The target, a GIY-YIG nuclease family protein from Alphaproteobacteria: MAGNYVVLREEPAGFTVVLAGTSEDLSGARTKWRKAARDQSSTHVFTRLNVSRAVRVAEHDDLVAHYRPKVSSEAEA

The starting antibody Fv: VH: QVQLQQSGPGLVKPSQTLSLTCAISGDSITSYHRSWNWIRQSPSRGLEWLGRIYYDSSWKNDYALSVKSRITINPDTSKNQFSLQLNSVTPEDTAVYYCARFRTGRLGLSSIWGQGTLVTVSS VL: DIQMTQSPSSLSASVGDRVTITCRASQTIFIFLAWYQQKPGKAPKLLIYAGSNLESGVPSRFSGSGSGTDFTLTISSLQPEDFATYYCQQYLSTLTFGQGTKVEIK

The predicted pose of the binder on its target:
């Protein structure tokens, strides 16, 4: 299923968004989630199903603007 | 058992600096997975988080946007204390001020609060 | 900063009533939402964390629900000791409190 995702790292004083992304198939994004766990010590993933590409891109841009993830992510082409 | 003891003056004149101190017993200010916070409360605004510091390889701070231009929170590791300084106060800064330790882990949260200090800003 | 808006600001209720308080975040905070109870002259007491998890020692008549931006605190049968002010608080990246909801005796 297509959707948006956000990867977080637990911090002493809260949580840091380390990666935000979109995928046409969220099961295929697990490779990126595992990489973030290894490289950024991420601890949580939240997903939201979203079948519209235009809405996924807009939601992604909003998440990036609000949370400024440490790992660069790109909207789907 | 962890306790937070507040100290500082209860009356401050407008345009001056409000200063408070929170002494920590039963815990270390440099322990990880903890943050050291200041919160204030007034009848008109309810509870308002002002900011925090915490140690993670170095001292880190976060300040509420509403006070960011006027606030400083500093650690004093030798005394196991942390302070609040709020510059250029007005009567709208009159409130009960609390220090608090917050711990987060996984999804959880815990808090330990100081006794509260009423600070009145008046000429 | 993430804005937290509570509703209602106050309510009057009788012992035994079901009370519902809502909290809305200006952006998603996922599940990182806590509820506090505060009685006059005392520091706030944590009731619920992660949207729905009861803190130890909190009576089961308190429950929390919601995720994302919309959260609800429910007291299933109001007791005399429950007349207090209730606050929501997000703890995702910084901390912010809602403006509070005062629950008063009808």
């Amino acid at each position: 299923m297509a959707g948006n995702y956000v990867v977080l790292r637990e911090e002493p004083a809260g949580f840091t968004v380390v990666l935000a992304g979109t995928s046409e198939d969220l099961s295929g994004a697990r490779t990126k989630w595992r990489k973030a766990a290894r490289d950024q010590s991420s601890t949580h993933v939240f997903t939201r199903l979203n079948v519209s590409r235009a809405v996924r891109v807009a939601e992604h841009d909003d998440l990036v603007a609000h949370y400024r993830p440490k790992v660069s992510s790109e909207a789907e082409a | 058992q962890v306790q937070l003891q507040q100290s500082g003056p209860g009356l401050v004149k407008p345009s001056q600096t409000l200063s408070l101190t929170c002494a920590i017993s039963g815990d270390s200010i440099t322990s990880y997975h903890r943050s050291w916070n200041w919160i204030r409360q007034s009848p008109s605004r309810g509870l308002e988080w002002l900011g925090r510091i915490y140690y993670d390889s170095s001292w880190k701070n976060d300040y509420a946007l509403s006070v960011k231009s006027r606030i400083t929170i500093n650690p004093d590791t030798s005394k196991n204390q942390f302070s609040l300084q709020l510059n250029s106060v007005t009567p709208e800064d009159t409130a009960v001020y609390y220090c608090a330790r917050f711990r987060t882990g996984r999804l959880g949260l815990s808090s330990i609060w100081g006794q509260g200090t009423l600070v009145t800003v008046s000429s | 900063d993430i804005q937290m808006t509570q509703s209602p600001s106050s309510l009057s209720a009788s012992v035994g009533d079901r009370v519902t308080i809502t909290c809305r975040a200006s952006q998603t905070i996922f599940i990182f939402l806590a509820w506090y109870q505060q009685k006059p002259g005392k520091a706030p007491k944590l009731l619920i964390y992660a949207g729905s998890n009861l803190e130890s020692g909190v009576p089961s008549r308190f429950s929390g629900s919601g995720s994302g931006t919309d959260f609800t605190l429910t007291i299933s049968s109001l007791q005399p000791e429950d007349f207090a002010t209730y606050y929501c608080q997000q703890y995702l990246s910084t901390l912010t409190f809602g403006q509070g909801t005062k629950v008063e005796i009808k």

The site comprises target strand residues V6, L8, E10, E11, G14, F15, V17, H44 and F46, loop residues P12 and A13, and helix residues L63, H66 and Y67. Numbering is sequential along each chain. All structures and outcomes are computed, with no affinity measured. The starting Fv, which has no reliable pose, is the first working design.

## Light F30W

The predicted binding outcome for light F30W, compared with the working design, is a loss. Neither version docks convincingly, so contacts cannot explain the cost of the larger CDR-L1 ring.

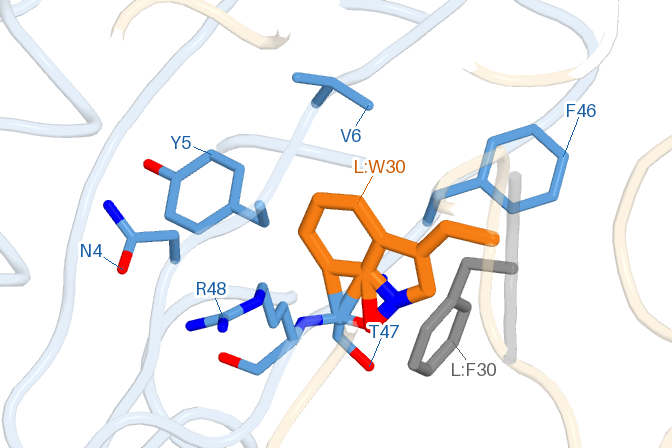
Light F30W near target V6, F46 and R48, with the old binder overlaid on the new pose (old side chain gray, new orange, target blue). These views use one predicted model apiece and draw its polar contacts as dashes; some don't hold up in repeat predictions, and the text doesn't count them.

## Heavy H33Y/Y54E

Per the model, heavy H33Y/Y54E probably impairs recognition of the target. The mutant adds a phenol to CDR-H1 and trades one for an acid in CDR-H2. The pose remains uncertain, leaving the loss unexplained.

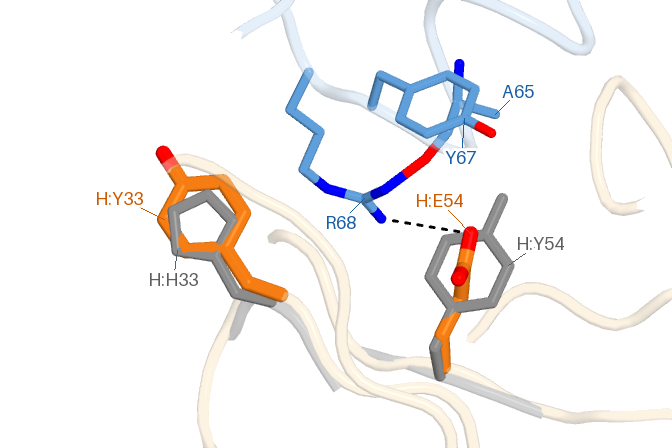
Heavy H33Y/Y54E near target A65, Y67 and R68, with the old binder overlaid on the new pose.

## Heavy G105R/light I31R

Once heavy G105R/light I31R is introduced, the Fv is predicted to bind more tightly. A credible pose emerges, although heavy R105 in CDR-H3 only grazes target E10 and light R31 in CDR-L1 has no consistent partner. These contacts hardly explain the gain. Both mutations are kept.

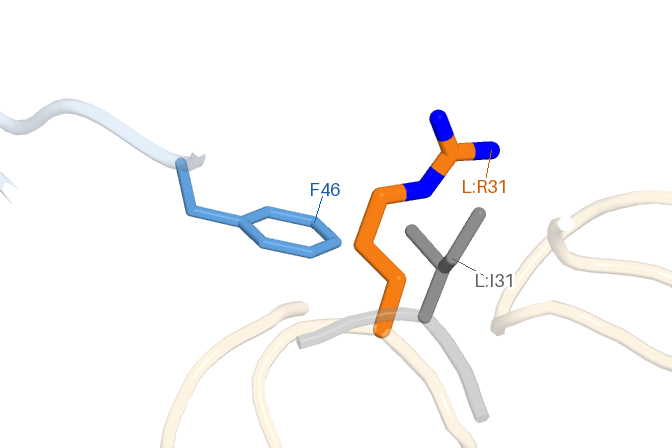
Light I31R beside target F46.

## Heavy S35V

Versus the working design, heavy S35V is predicted to be the stronger binder. In CDR-H1, serine only brushes target A13, whereas valine rests against it. A small nonpolar branch plausibly suits the alanine methyl group. The mutation is carried forward.

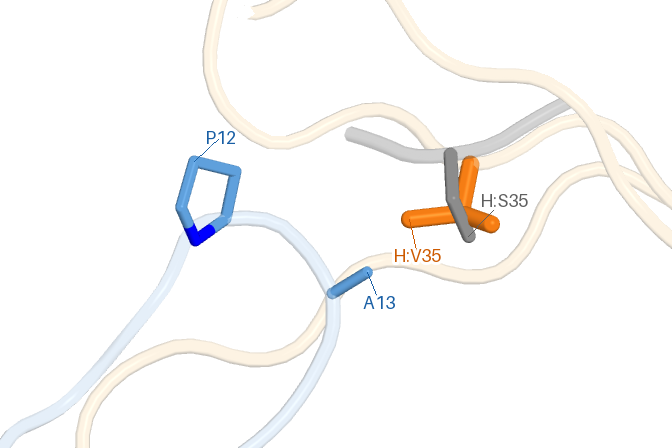
Heavy S35V beside target P12 and A13.

## Light F32G

Light F32G is predicted to make the Fv far less potent at binding. The CDR-L1 phenylalanine covers target L8, F15 and F46, and with glycine no reliable pose remains. The ring appears to anchor the Fv on this hydrophobic patch.

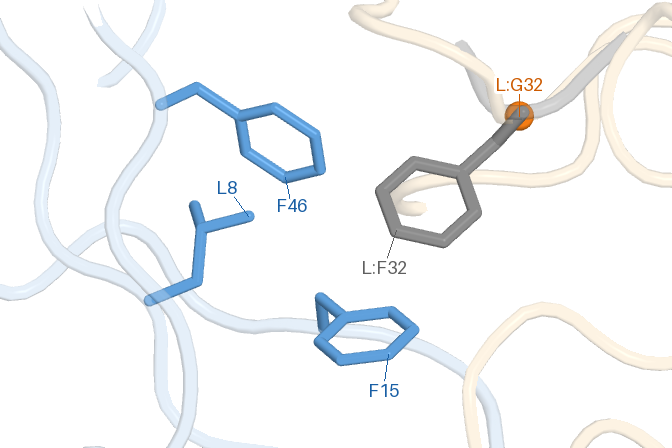
Light F32G with target L8, F15 and F46.

## Heavy H33R/R106N

The computed outcome for heavy H33R/R106N is a gain. Heavy H33 only skims target P12, while R33 packs against target E10, forms a salt bridge with it and hydrogen-bonds to the target E11 backbone. In CDR-H3, N106 retains the backbone hydrogen bond to target E10 and adds a bond to target H44. Light R31 loses packing against target F46. Either mutation could supply the benefit, and both are kept.

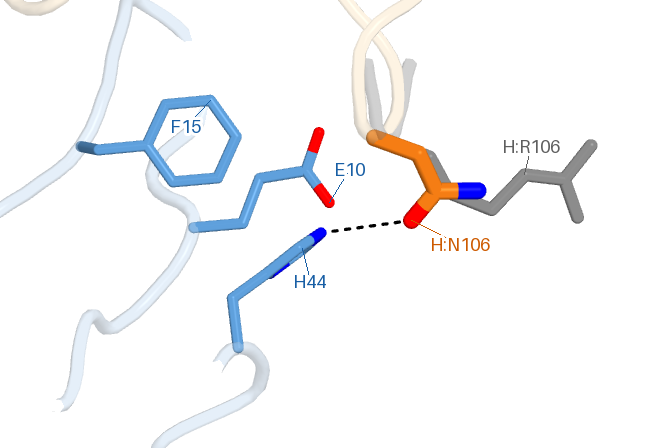
Heavy R106N with target E10, F15 and H44.

## Light S93T

In the model, light S93T probably leaves recognition intact. Both CDR-L3 residues lightly touch target A13, G14 and F15, and threonine also grazes target Y67. The extra methyl seems to add little, and serine stays.

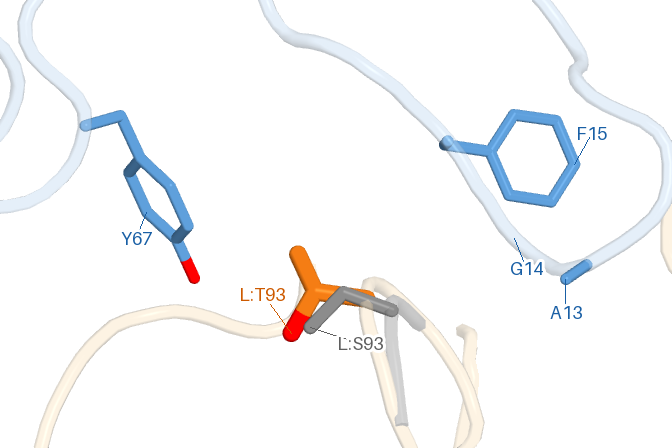
Light S93T with target A13, G14, F15 and Y67.

## Heavy N106Y/light F32S

With heavy N106Y/light F32S, the Fv becomes a much weaker predicted binder. It no longer docks reliably, giving up the heavy N106 bonds to target E10 and H44 and the light F32 packing. Losing that ring may suffice, as light F32G suggests, so the tyrosine cannot be judged.

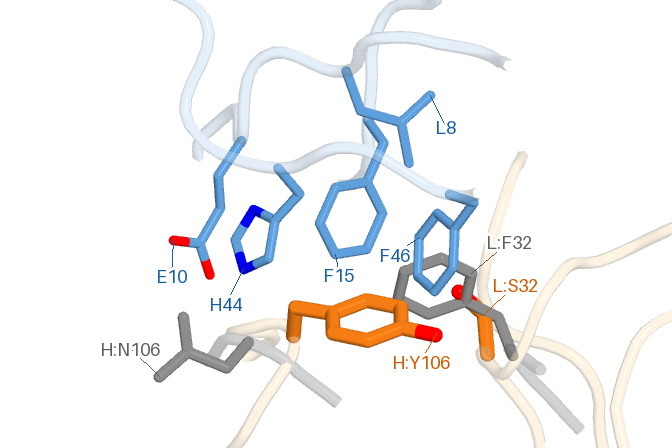
Heavy N106Y/light F32S with target L8, E10, F15, H44 and F46.

## Heavy R105G/light F32R

Against the working design, heavy R105G/light F32R is predicted to be by far the weaker binder. The pose again becomes uncertain. Heavy R105 offers only a faint contact with target E10, so the likelier cause is a charge replacing the ring over target L8, F15 and F46, though the reversion may contribute.

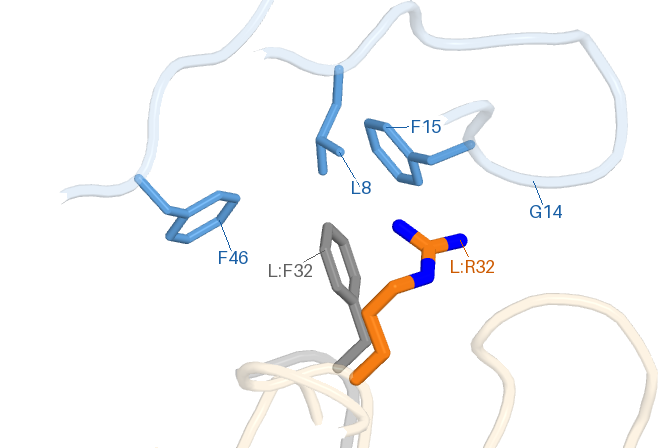
Light F32R, overlaid on the earlier design's pose, with target L8, G14, F15 and F46.

## Heavy Y54Q

Heavy Y54Q may render the Fv less potent at binding, according to the model. The CDR-H2 tyrosine lies against target P12 and A13, which glutamine scarcely reaches, and heavy D56 also loses its packing on target P12. A flat ring probably covers this nonpolar loop better than a flexible amide.

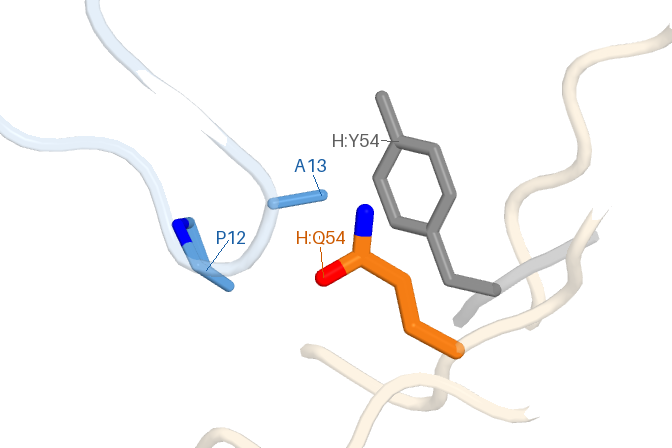
Heavy Y54Q with target P12 and A13.

## Heavy T104H

The predicted outcome for heavy T104H is a wash. Threonine in CDR-H3 only brushes target E10 and G14. Histidine packs against target E10, A13, G14 and F15, and hydrogen-bonds to E10 and the backbone of E11, P12 and G14. Heavy Y32 loses its packing on target P12. The cost of stripping water from polar groups may offset the new bonds. Threonine stays.

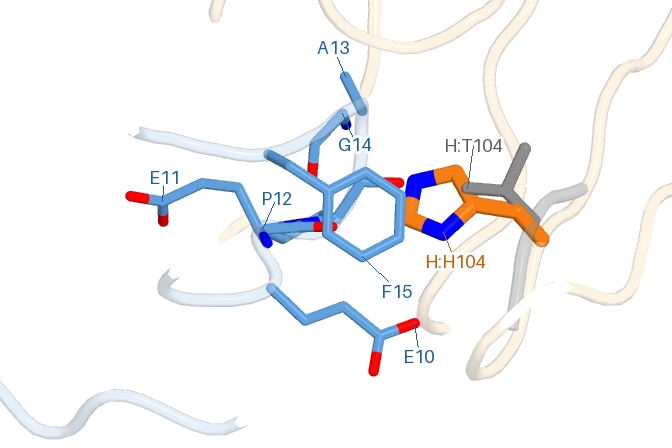
Heavy T104H with target E10 through F15.

## Heavy L107R/light S93P

Per the model, heavy L107R/light S93P probably impairs recognition severely. Heavy L107 in CDR-H3 packs against target F46, whereas arginine merely grazes target F15. Light P93, like serine, touches the target lightly.

Light L92 loses its backbone hydrogen bond with target F15, and packing disappears between heavy R52 and target A13 and between light Q27 and target Y67. New packing by heavy T104 on target G14 and F15, and light I2 on target H66, does not compensate. Proline may distort CDR-L3, or arginine may suit the aromatic surface poorly.

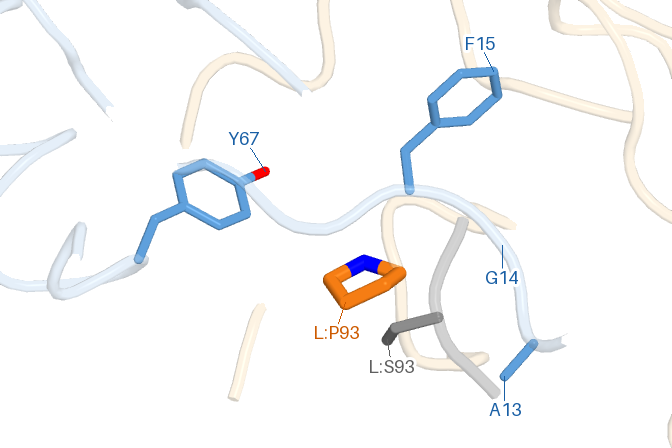
Light S93P with target A13, G14, F15 and Y67.

## Heavy Y54G/L107F

Once heavy Y54G/L107F is introduced, predicted binding becomes far weaker. No dependable pose remains to support the former packing of heavy Y54 on target P12 and A13, or heavy L107 on target F46. Removing the tyrosine is a plausible cause, given heavy Y54Q, but the bulkier phenylalanine may share responsibility.

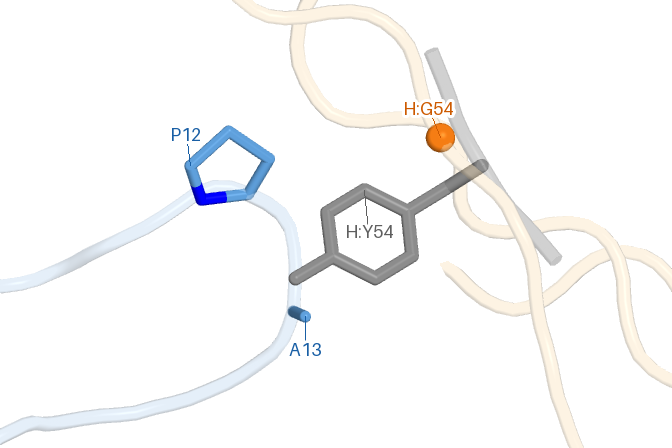
Heavy Y54G with target P12 and A13.

## Heavy V35S/light L92D

Versus the working design, heavy V35S/light L92D is predicted to be a much weaker binder. The pose shifts, with heavy S35 still packing on target A13. In CDR-L3, light L92 packs against target F15 and Y67 and shares a backbone hydrogen bond with F15. Aspartate packs against and hydrogen-bonds to Y67 but abandons F15.

Light Q27 loses target Y67, light F32 loses target F46, and the light T28 backbone bond moves from target Y67 to H66. Heavy T104 and L107 gain packing on target F15 and H44, respectively. A charge on the hydrophobic face is probably costly, although the mutant also undoes the favorable valine.

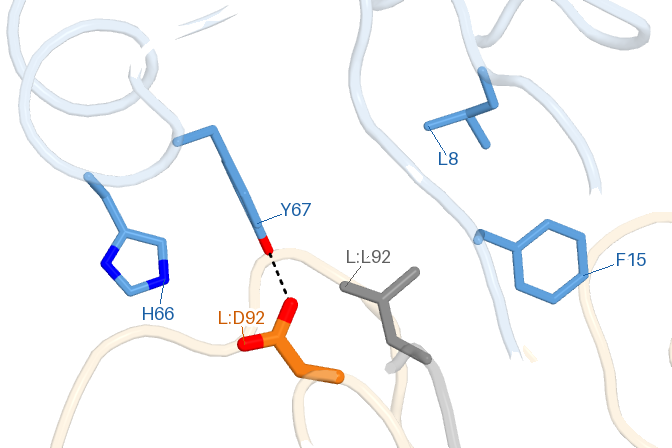
Light L92D with target L8, F15, H66 and Y67.

## Heavy T104I

Heavy T104I may make the Fv more potent at binding, by prediction. Where threonine skims target E10 and G14, isoleucine packs against target F15, and light R31 regains target F46. Since histidine also reaches F15 without benefit, the advantage probably lies in doing so without burying polar atoms. The mutation is carried forward.

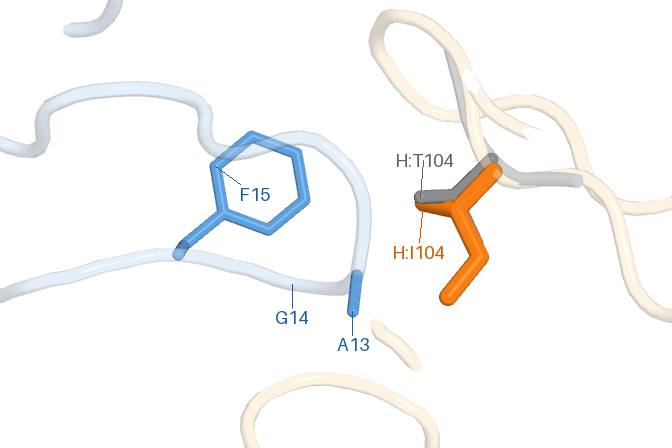
Heavy T104I with target A13, G14 and F15.

## Heavy V35T/D56S

The computed outcome for heavy V35T/D56S is essentially no change. Threonine, shaped like valine, keeps the packing on target A13, and serine in CDR-H2 keeps that on target P12. Heavy R33 loses its bond to the target E11 backbone. Preserved packing may explain the tolerance. Neither mutation is kept.

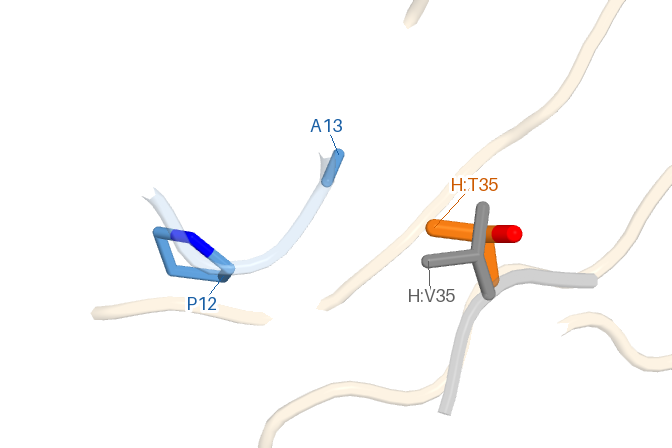
Heavy V35T with target P12 and A13.

## Heavy R33A/light L92F

Per the model, heavy R33A/light L92F probably enhances recognition. Heavy A33 only brushes target P12, giving up the salt bridge to target E10 and the bond to E11. Light F92 retains leucine's contacts with target F15 and Y67, including the backbone bond, and extends to target L8 and V17.

Heavy V35 gains target P12, and heavy I104 gains target E10 and G14. Heavy N106 loses its bond to target H44, and light F30 leaves target L8 and F46. Broader hydrophobic coverage may outweigh the lost polar contacts, but neither mutation is tested alone. Both are kept.

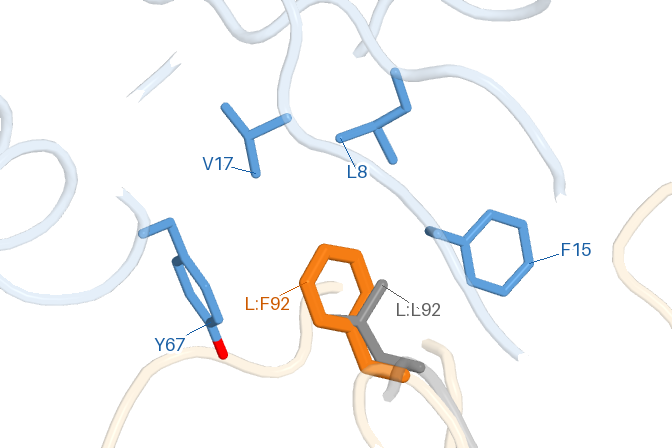
Light L92F with target L8, F15, V17 and Y67.

## What the predictions favor

The best design carries heavy H33A/S35V/T104I/G105R/R106N and light I31R/L92F. It has a confidently modelled interface and far better predicted binding than the start.

Its sequence: VH: QVQLQQSGPGLVKPSQTLSLTCAISGDSITSYARVWNWIRQSPSRGLEWLGRIYYDSSWKNDYALSVKSRITINPDTSKNQFSLQLNSVTPEDTAVYYCARFRIRNLGLSSIWGQGTLVTVSS VL: DIQMTQSPSSLSASVGDRVTITCRASQTIFRFLAWYQQKPGKAPKLLIYAGSNLESGVPSRFSGSGSGTDFTLTISSLQPEDFATYYCQQYFSTLTFGQGTKVEIK

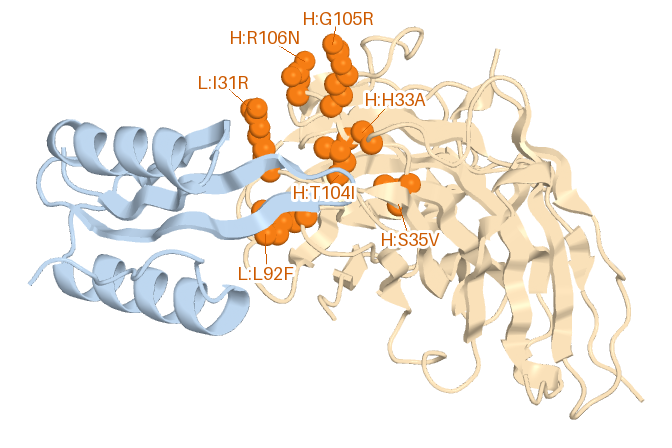
The final complex, with the target pale blue, the binder pale orange and side chains that differ from the start as orange spheres.

The predictions favor hydrophobic coverage around target F15, with aromatic rings at light 32 and 92 and aliphatic side chains at heavy 104 and 107. Light Y91 also packs on F15, while light F30 covers target V6 and L63. The target P12–A13 loop suits a ring at heavy 54 and a small branched residue at heavy 35, supported by heavy Y32 and R52.

The final hydrogen bonds mostly involve backbone atoms: heavy N106 and L107 to target E10, heavy R52 to target A13, light F92 to target F15, and light T28 to target Y67, which light Q27 also bonds. The heavy 33 salt bridge appears dispensable, and extra polar bonds at heavy 104 bring no predicted gain.

The predictions argue against removing the ring at light 32 or heavy 54. Less firmly, because the evidence comes from paired mutations, they disfavor a charge at light 92 or heavy 107 and proline at light 93.